# Side-chain substitutions in a nanobody against a Gemella diphosphokinase

The starting design was a 124-residue nanobody modelled against 2-amino-4-hydroxy-6-hydroxymethyldihydropteridine diphosphokinase from Gemella.

Target sequence: MIILALGTNIEPREQYLKDALAKIEDNNLKIILESSIYETPAWGGVADQNFLNMCIEIETELEAYELLDTVQKIELELGRVRKEHWGNRTIDIDIITFNDLAFNDERLIVPHKFIHDRNFVLAPLVEMYGSIEVAGKNIKESLEKITEPISIYKEKL

Starting nanobody: EVQLLESGGGEVQPGGSLRLSCAASGFTFSYSAMSWYRQAPGKQREWVSIILPTGVTDYAESVKGRFTISRDNAKNTLYLQMSSLRAEDTAVYYCAREERSGGSGLWGPPKLYWGQGTLVTVKP

Modelled complex:
């Protein structure tokens, strides 16, 4: 189970998500499941716009580090903006899981240590898979503990 | 500890060239995306260029075609070759490393490590 999380907070946010999915497929990353698109509040004083987030499951023959290189290339092609005000992003694409493998080095940390603390990852995953374990914890139970606001922005792109 | 030491700045005439260097230590250079930023007097720091570990590059529109970013992984050194310099290129230039803690940009702002900067002055 290879899961990517996508996030953006710079208009046109919906179009950046659409373009990211198209580039993922253009790079032979087969999308087999998609979540709804969720909206969370802007980070206080850092970002000007609410975030849109979604998760996808993909199939690929790439190794984890090759997948990392591919997603970073896609982020760059979509005009990822590097500003002093680092709260605004055209698109971020992160590897959430790579099958049952774990990586914890300077290049890659997967599964990410904050998965169970972030509703914008957990809500999409619970939508896609229900009550399963990821990184040794139940995602539905973890989501139930988070009180921060989240809403569905759009069920399908 | 992450250290980034820029050099190669100086005064040049319009149309001139300079090559900036950034000596890096305290991390695995070949795994890192590396960037150049600049800050002109009275302005916000702005992005200039990036090079990924794979060698893929990108440039701010204002410098595209005039500046070339490169890296030498054996020497842990980042370069910026600047040509066709203009008065508006006058700035302190900074080497930067973005630490994305396992590629996880969605978890908050990336941690940036900065050098001390090197001054480039293009005479009027």
């Amino acid at each position: 189970m290879i899961i990517l999380a996508l996030g953006t907070n710079i208009e046109p946010r919906e179009q950046y998500l659409k373009d990211a999915l198209a580039k993922i497929e253009d790079n032979n990353l087969k999308i087999i499941l998609e979540s709804s698109i969720y909206e969370t509040p802007a980070w206080g004083g850092v970002a000007d716009q609410n975030f849109l987030n979604m998760c996808i499951e993909i199939e690929t023959e790439l190794e984890a580090y090759e997948l990392l290189d591919t997603v970073q290339k896609i982020e760059l092609e979509l005009g990822r903006v590097r500003k002093e005000h680092w709260g605004n992003r055209t698109i971020d694409i992160d590897i959430i899981t790579f099958n049952d493998l774990a990586f914890n080095d300077e290049r890659l940390i997967v599964p990410h240590k904050f998965i169970h603390d972030r509703n914008f990852v957990l809500a999409p995953l619970v939508e896609m898979y229900g009550s399963i374990e990821v990184a040794g914890k139940n995602i539905k139970e973890s989501l139930e503990k988070i009180t921060e606001p989240i809403s569905i922005y759009k069920e399908k792109l | 500890e992450v250290q980034l030491l820029e050099s190669g700045g100086g005064e040049v005439q319009p149309g001139g060239s300079l090559r900036l260097s950034c000596a890096a230590s305290g991390f695995t250079f070949s795994y890192s995306a590396m960037s150049w930023y600049r800050q002109a007097p009275g302005k916000q720091r702005e992005w200039v260029s990036i090079i990924l570990p794979t060698g893929v590059t990108d440039y701010a529109e204002s410098v595209k075609g005039r500046f070339t970013i490169s890296r030498d992984n054996a020497k842990n050194t980042l370069y910026l070759q600047m040509s066709s310099l203009r008065a508006e290129d006058t700035a302190v230039y900074y080497c930067a490393r973005e630490e994305r803690s396992g590629g996880s940009g969605l978890w908050g702002p990336p941690k940036l490590y900065w050098g001390q900067g090197t001054l480039v002055t293009v005479k009027p």

Numbering is sequential along each chain and follows no antibody scheme. All structures and changes in binding described here were computed, not measured.

The nanobody's CDR3 loop made the most extensive contact. Its Arg100 formed salt bridges with target Glu75, Asp92 and Asp94, its Leu106 lay against the target's strands, and its Trp107 nestled among residues including target His112, Phe114 and Arg118. CDR2 rested on the target helix bearing Asp69 and Leu76, while CDR1 met the loop bearing Glu106 and Arg107. This design was the first template, meaning the best design so far, from which each mutant was made and against which it was judged.

## Glycine 102 to glutamine

Gly102 in CDR3 only grazed target Arg107, Leu108 and Ile109. With glutamine, predicted binding was unchanged. The new side chain made only faint contacts, and the pose shifted: binder Leu106 and Pro110 gained packing while Trp107 lost some, changes that may have offset each other.

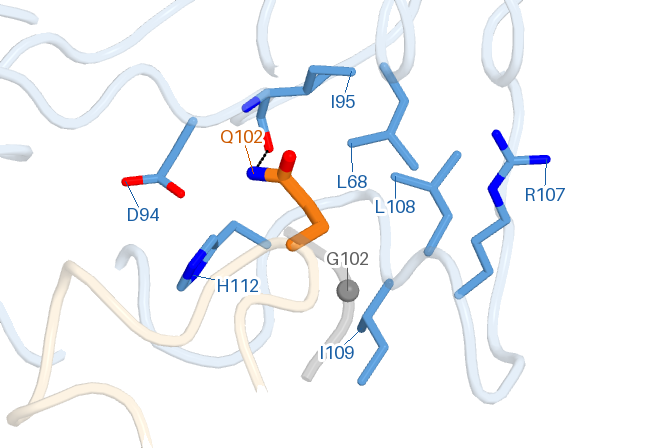
Glycine 102 (gray, old) to glutamine (orange, new), with target residues including Leu108, Ile109 and His112 in blue. Each close-up shows one of several predicted models, with close polar atoms joined by dashes; the description keeps to bonds found in a majority of the models.

## Threonine 54 to isoleucine

Thr54 in CDR2 leaned against target Asp69. Isoleucine improved predicted binding, and this mutant became the template. Ile54 touched the same residue, so the contacts alone did not explain the gain. Possibly the site suited a more hydrophobic side chain that kept threonine's branching at the beta carbon.

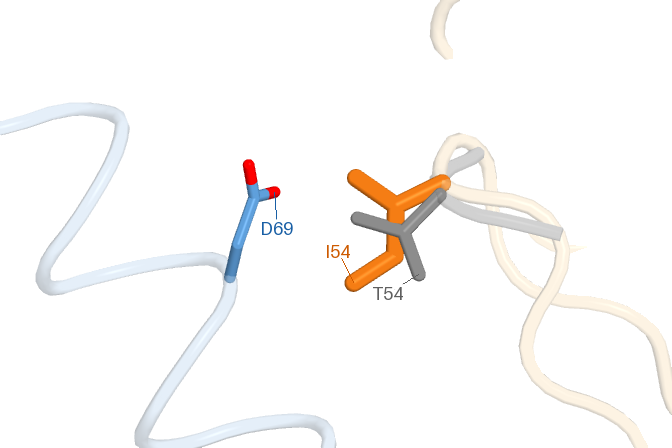
Threonine 54 to isoleucine, beside target Asp69.

## Proline 109 to alanine

In the template, Pro109 of CDR3 lay against target Trp86. Alanine left predicted binding about the same. It had no lasting contact with the target, suggesting that the proline ring's packing was dispensable.

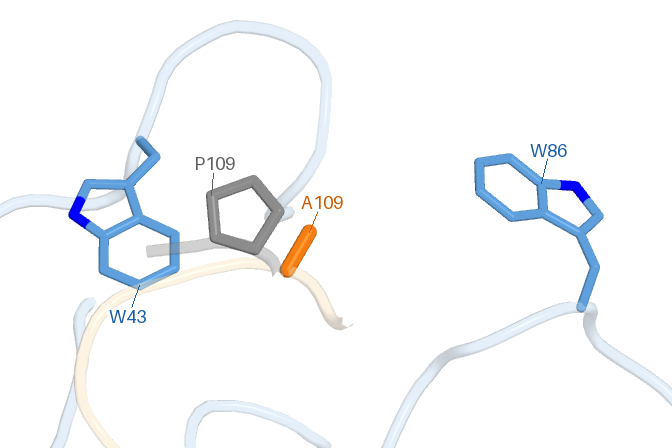
Proline 109 to alanine, with target Trp43 and Trp86.

## Serine 101 to glycine and serine 104 to arginine

Within CDR3, Ser101 brushed target Ile109, His112 and Lys113, and the Ser104 backbone hydrogen-bonded to target Asp94. Together, the substitutions made no appreciable difference to predicted binding. Neither new residue held a steady contact. Binder Trp107 gained packing against target Asp94 and Phe120 while binder Pro110 left target Trp86, perhaps an even trade.

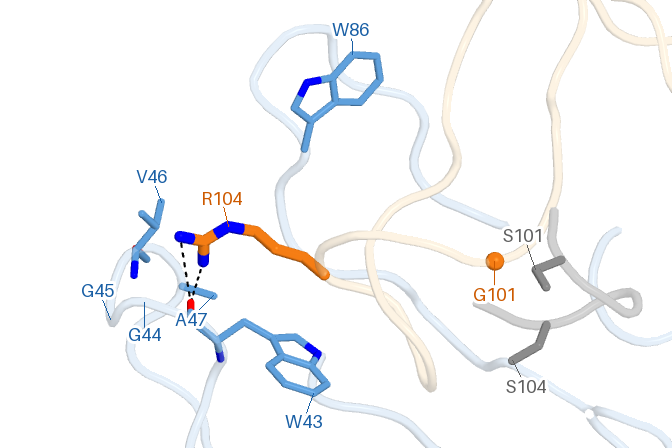
Serine 101 to glycine and serine 104 to arginine, with the old binder overlaid on the new pose and target residues including Trp43 and Trp86.

## Glycine 108 to glutamate

Gly108 in CDR3 made glancing contact with target Trp43. Predicted binding was unchanged by glutamate, although Glu108 packed against target Phe114 and formed a salt bridge with Arg118. The cost of stripping water from the charges may have cancelled their attraction.

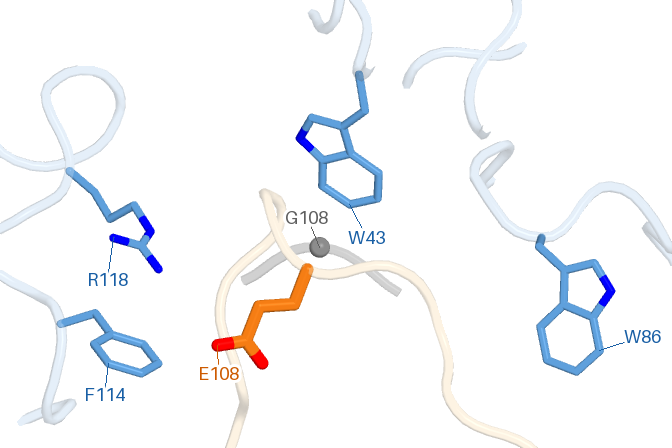
Glycine 108 to glutamate, with target Trp43, Trp86, Phe114 and Arg118.

## Leucine 52 to valine

Leu52 in CDR2 sat against Leu76 on the target helix. Valine greatly reduced predicted binding. The mutant could not be placed reliably, leaving no contacts to inspect, but the shorter side chain plausibly fell short of a hydrophobic contact that steadied CDR2.

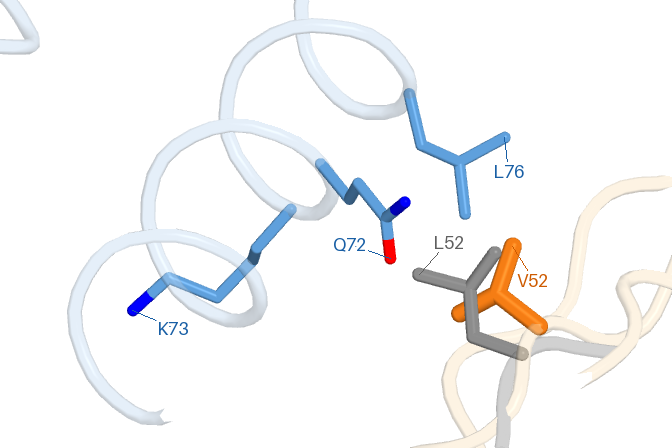
Leucine 52 to valine, with target Gln72, Lys73 and Leu76.

## Glycine 103 to serine

Gly103 in CDR3 lightly touched target Asp94. The serine mutant roughly matched the template in predicted binding. Ser103 hydrogen-bonded to the backbone of target Ile95, which may merely have replaced a bond to water.

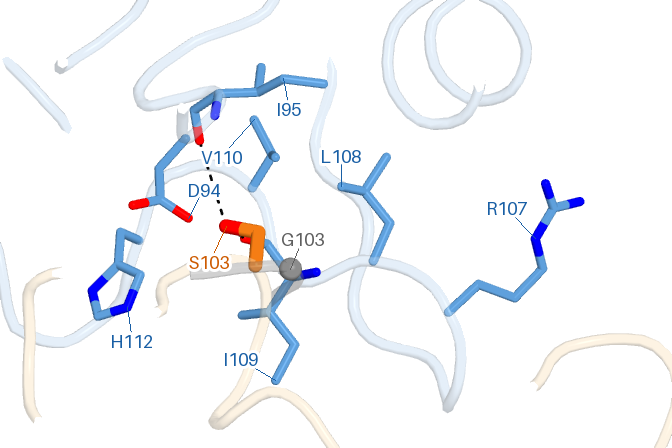
Glycine 103 to serine, near target Asp94 and Ile95.

## Isoleucine 54 to leucine and glycine 102 to serine

Binder Ile54 rested on target Asp69, while binder Gly102 skimmed target Ile109. Predicted binding was sharply reduced, and no trustworthy pose emerged. The earlier tolerance of glutamine at 102 cast suspicion on leucine, which branches farther from the backbone than isoleucine, but this mutant could not separate the two effects.

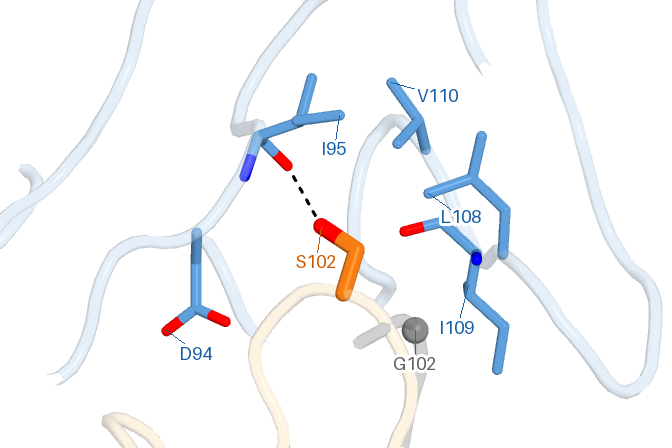
Glycine 102 to serine, with target residues including Asp94, Leu108 and Ile109.

## Arginine 100 to lysine and tryptophan 107 to leucine

In the template's CDR3, Arg100 paired with target Glu75 and Asp94, while Trp107 hydrogen-bonded to target His112 and packed against it, Phe114 and Arg118. This mutant was expected to reduce affinity. Lys100 kept only the Glu75 salt bridge, and Leu107 lost the His112 contacts. Either smaller side chain, or both, could have been responsible.

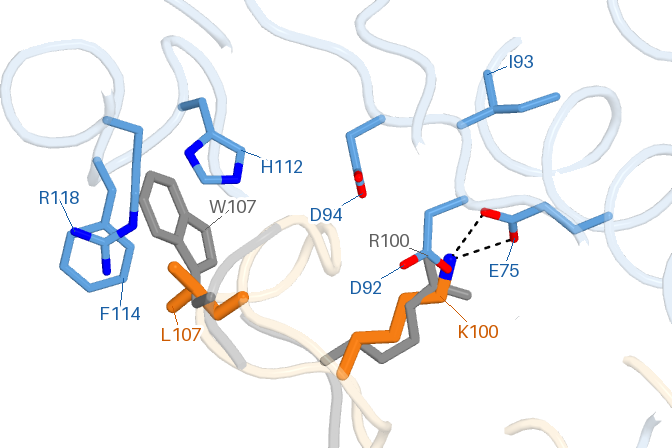
Arginine 100 to lysine and tryptophan 107 to leucine, with target Glu75, Asp94, His112, Phe114 and Arg118.

## Glycine 102 to tyrosine

Binder Gly102, with its marginal contact to target Ile109, was next given an aromatic ring. Predicted binding stayed level. Tyr102 packed against target Ile109 and His112, and its backbone hydrogen-bonded to the latter. Binder Leu106 lost its packing against target Asp94, possibly cancelling the benefit.

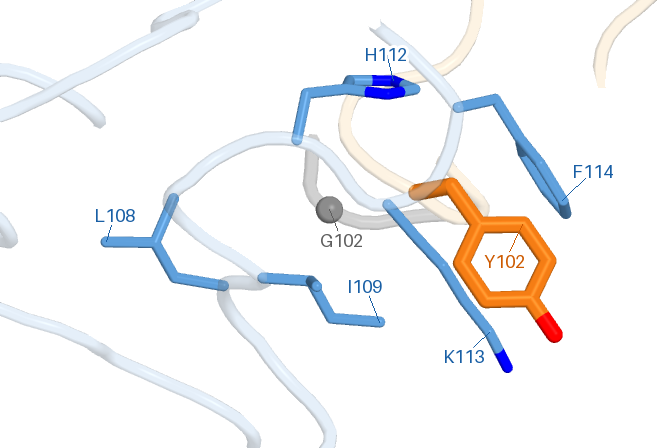
Glycine 102 to tyrosine, near target Ile109 and His112.

## Isoleucine 54 to leucine and glycine 108 to glutamate

Binder Ile54 contacted target Asp69, and binder Gly108 grazed target Trp43. The pair of substitutions reduced predicted binding and left the pose uncertain. Because glutamate 108 alone had been neutral, leucine was the likelier cause, suggesting that shape mattered at position 54 as well as hydrophobicity.

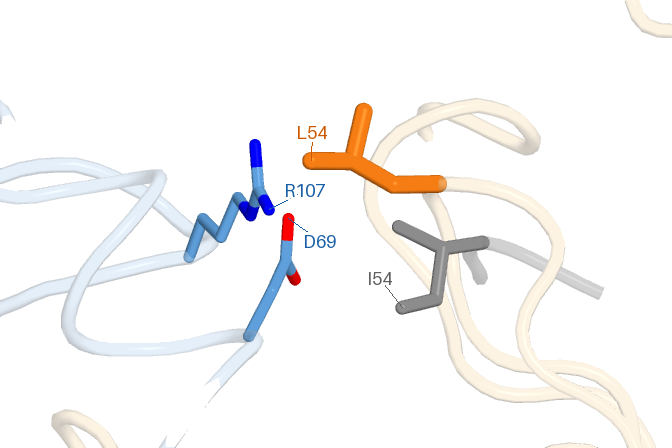
Isoleucine 54 to leucine, with target Asp69 and Arg107.

## Threonine 28 to proline

Thr28 in CDR1 hydrogen-bonded to target Glu106 through both backbone and side chain. With proline, predicted binding was reduced. Pro28 merely rested against Glu106, and binder Leu106 lost its packing against target Asp94. Proline has neither a hydroxyl nor a backbone amide hydrogen to offer a carboxylate, which probably explained the decline.

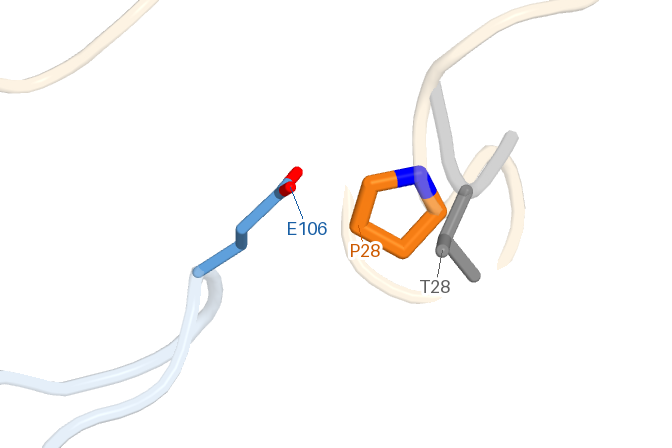
Threonine 28 to proline, beside target Glu106.

## Alanine 33 to threonine and serine 104 to glycine

Ala33 in CDR1 had no persistent target contact, whereas the backbone of Ser104 in CDR3 bonded to target Asp94. Predicted binding improved, and both substitutions entered the template. Thr33 also lacked a lasting contact, and Gly104 only brushed target Asp92, so the contacts offered no explanation. Glycine may have eased the loop's turn, or threonine supported it, but neither was tested alone.

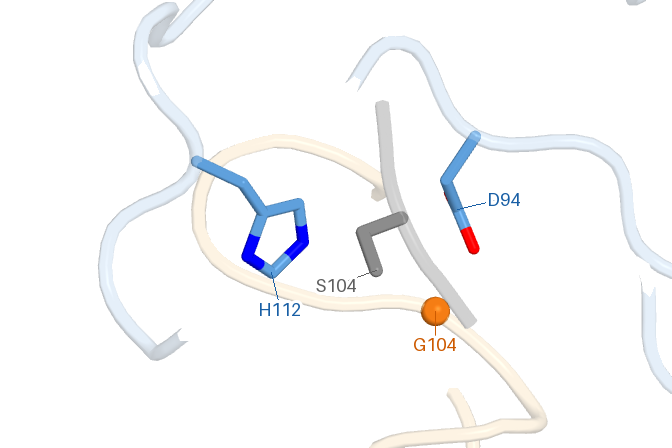
Serine 104 to glycine, with target Asp94 and His112.

## Leucine 112 to tryptophan

Binder Leu112, late in CDR3, did not consistently touch the target. Tryptophan was expected to enhance affinity and was carried into the template. Trp112 packed against target Glu84 and Trp86, its large ring apparently reaching a surface that leucine could not. New hydrogen bonds also joined binder Ser101 to target His112, and the binder Trp107 backbone to target Arg118.

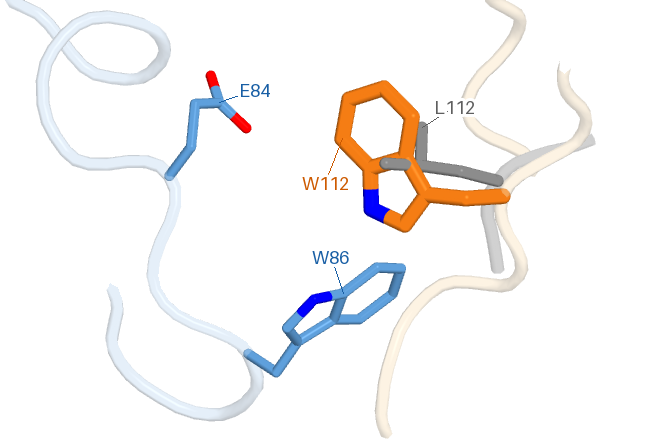
Leucine 112 to tryptophan, with target Glu84 and Trp86.

## Arginine 100 to lysine

Binder Arg100 now formed salt bridges with target Glu75 and Asp92, close to the like charge of target Arg80. Lysine reduced predicted binding. It retained only the Glu75 bridge and lay near positively charged target Arg89, while binder Trp107 lost its backbone bond to target Arg118. Arginine's broad guanidinium group probably spanned the acidic residues better than lysine's single amine.

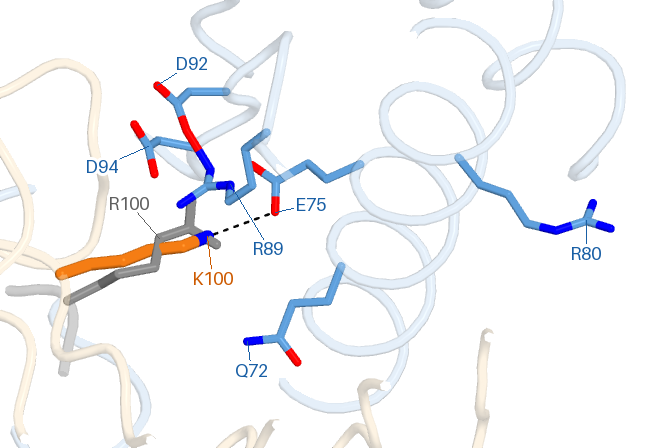
Arginine 100 to lysine, with target Glu75, Arg80, Arg89 and Asp92.

## The final design and what the target favored

The best design combined alanine 33 to threonine, threonine 54 to isoleucine, serine 104 to glycine and leucine 112 to tryptophan. Its predicted binding was greatly improved over the start, and its interface was modelled with confidence.

Final nanobody: EVQLLESGGGEVQPGGSLRLSCAASGFTFSYSTMSWYRQAPGKQREWVSIILPIGVTDYAESVKGRFTISRDNAKNTLYLQMSSLRAEDTAVYYCAREERSGGGGLWGPPKWYWGQGTLVTVKP

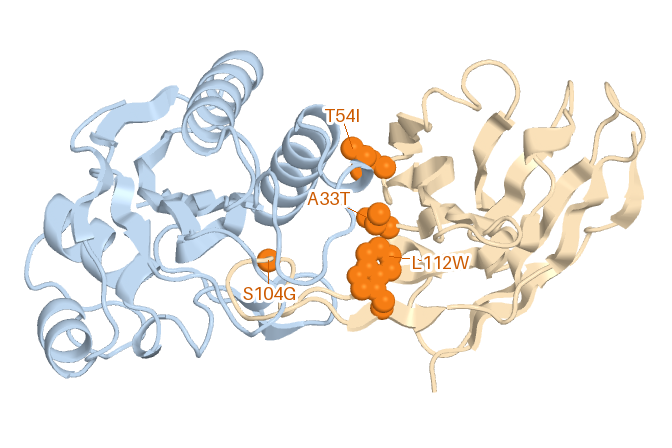
The final complex, with the target in pale blue, the binder in pale orange and the substituted side chains as orange spheres.

The predictions favored a CDR3 with arginine at 100 facing the target's acidic residues, Leu106 and Trp107 packed against the target, and tryptophan at 112 reaching target Glu84 and Trp86. Along the target helix they favored hydrophobic side chains of particular shapes, leucine at binder position 52 and isoleucine at 54. In CDR1 they preferred hydrogen-bond donors at 28 for target Glu106, while threonine 33 helped as a pair with glycine 104 of CDR3.

Extra contacts from binder positions 102, 103 and 108 brought no predicted gain. The predictions argued against proline at 28, valine at 52, lysine at 100 and, probably, leucine at 54.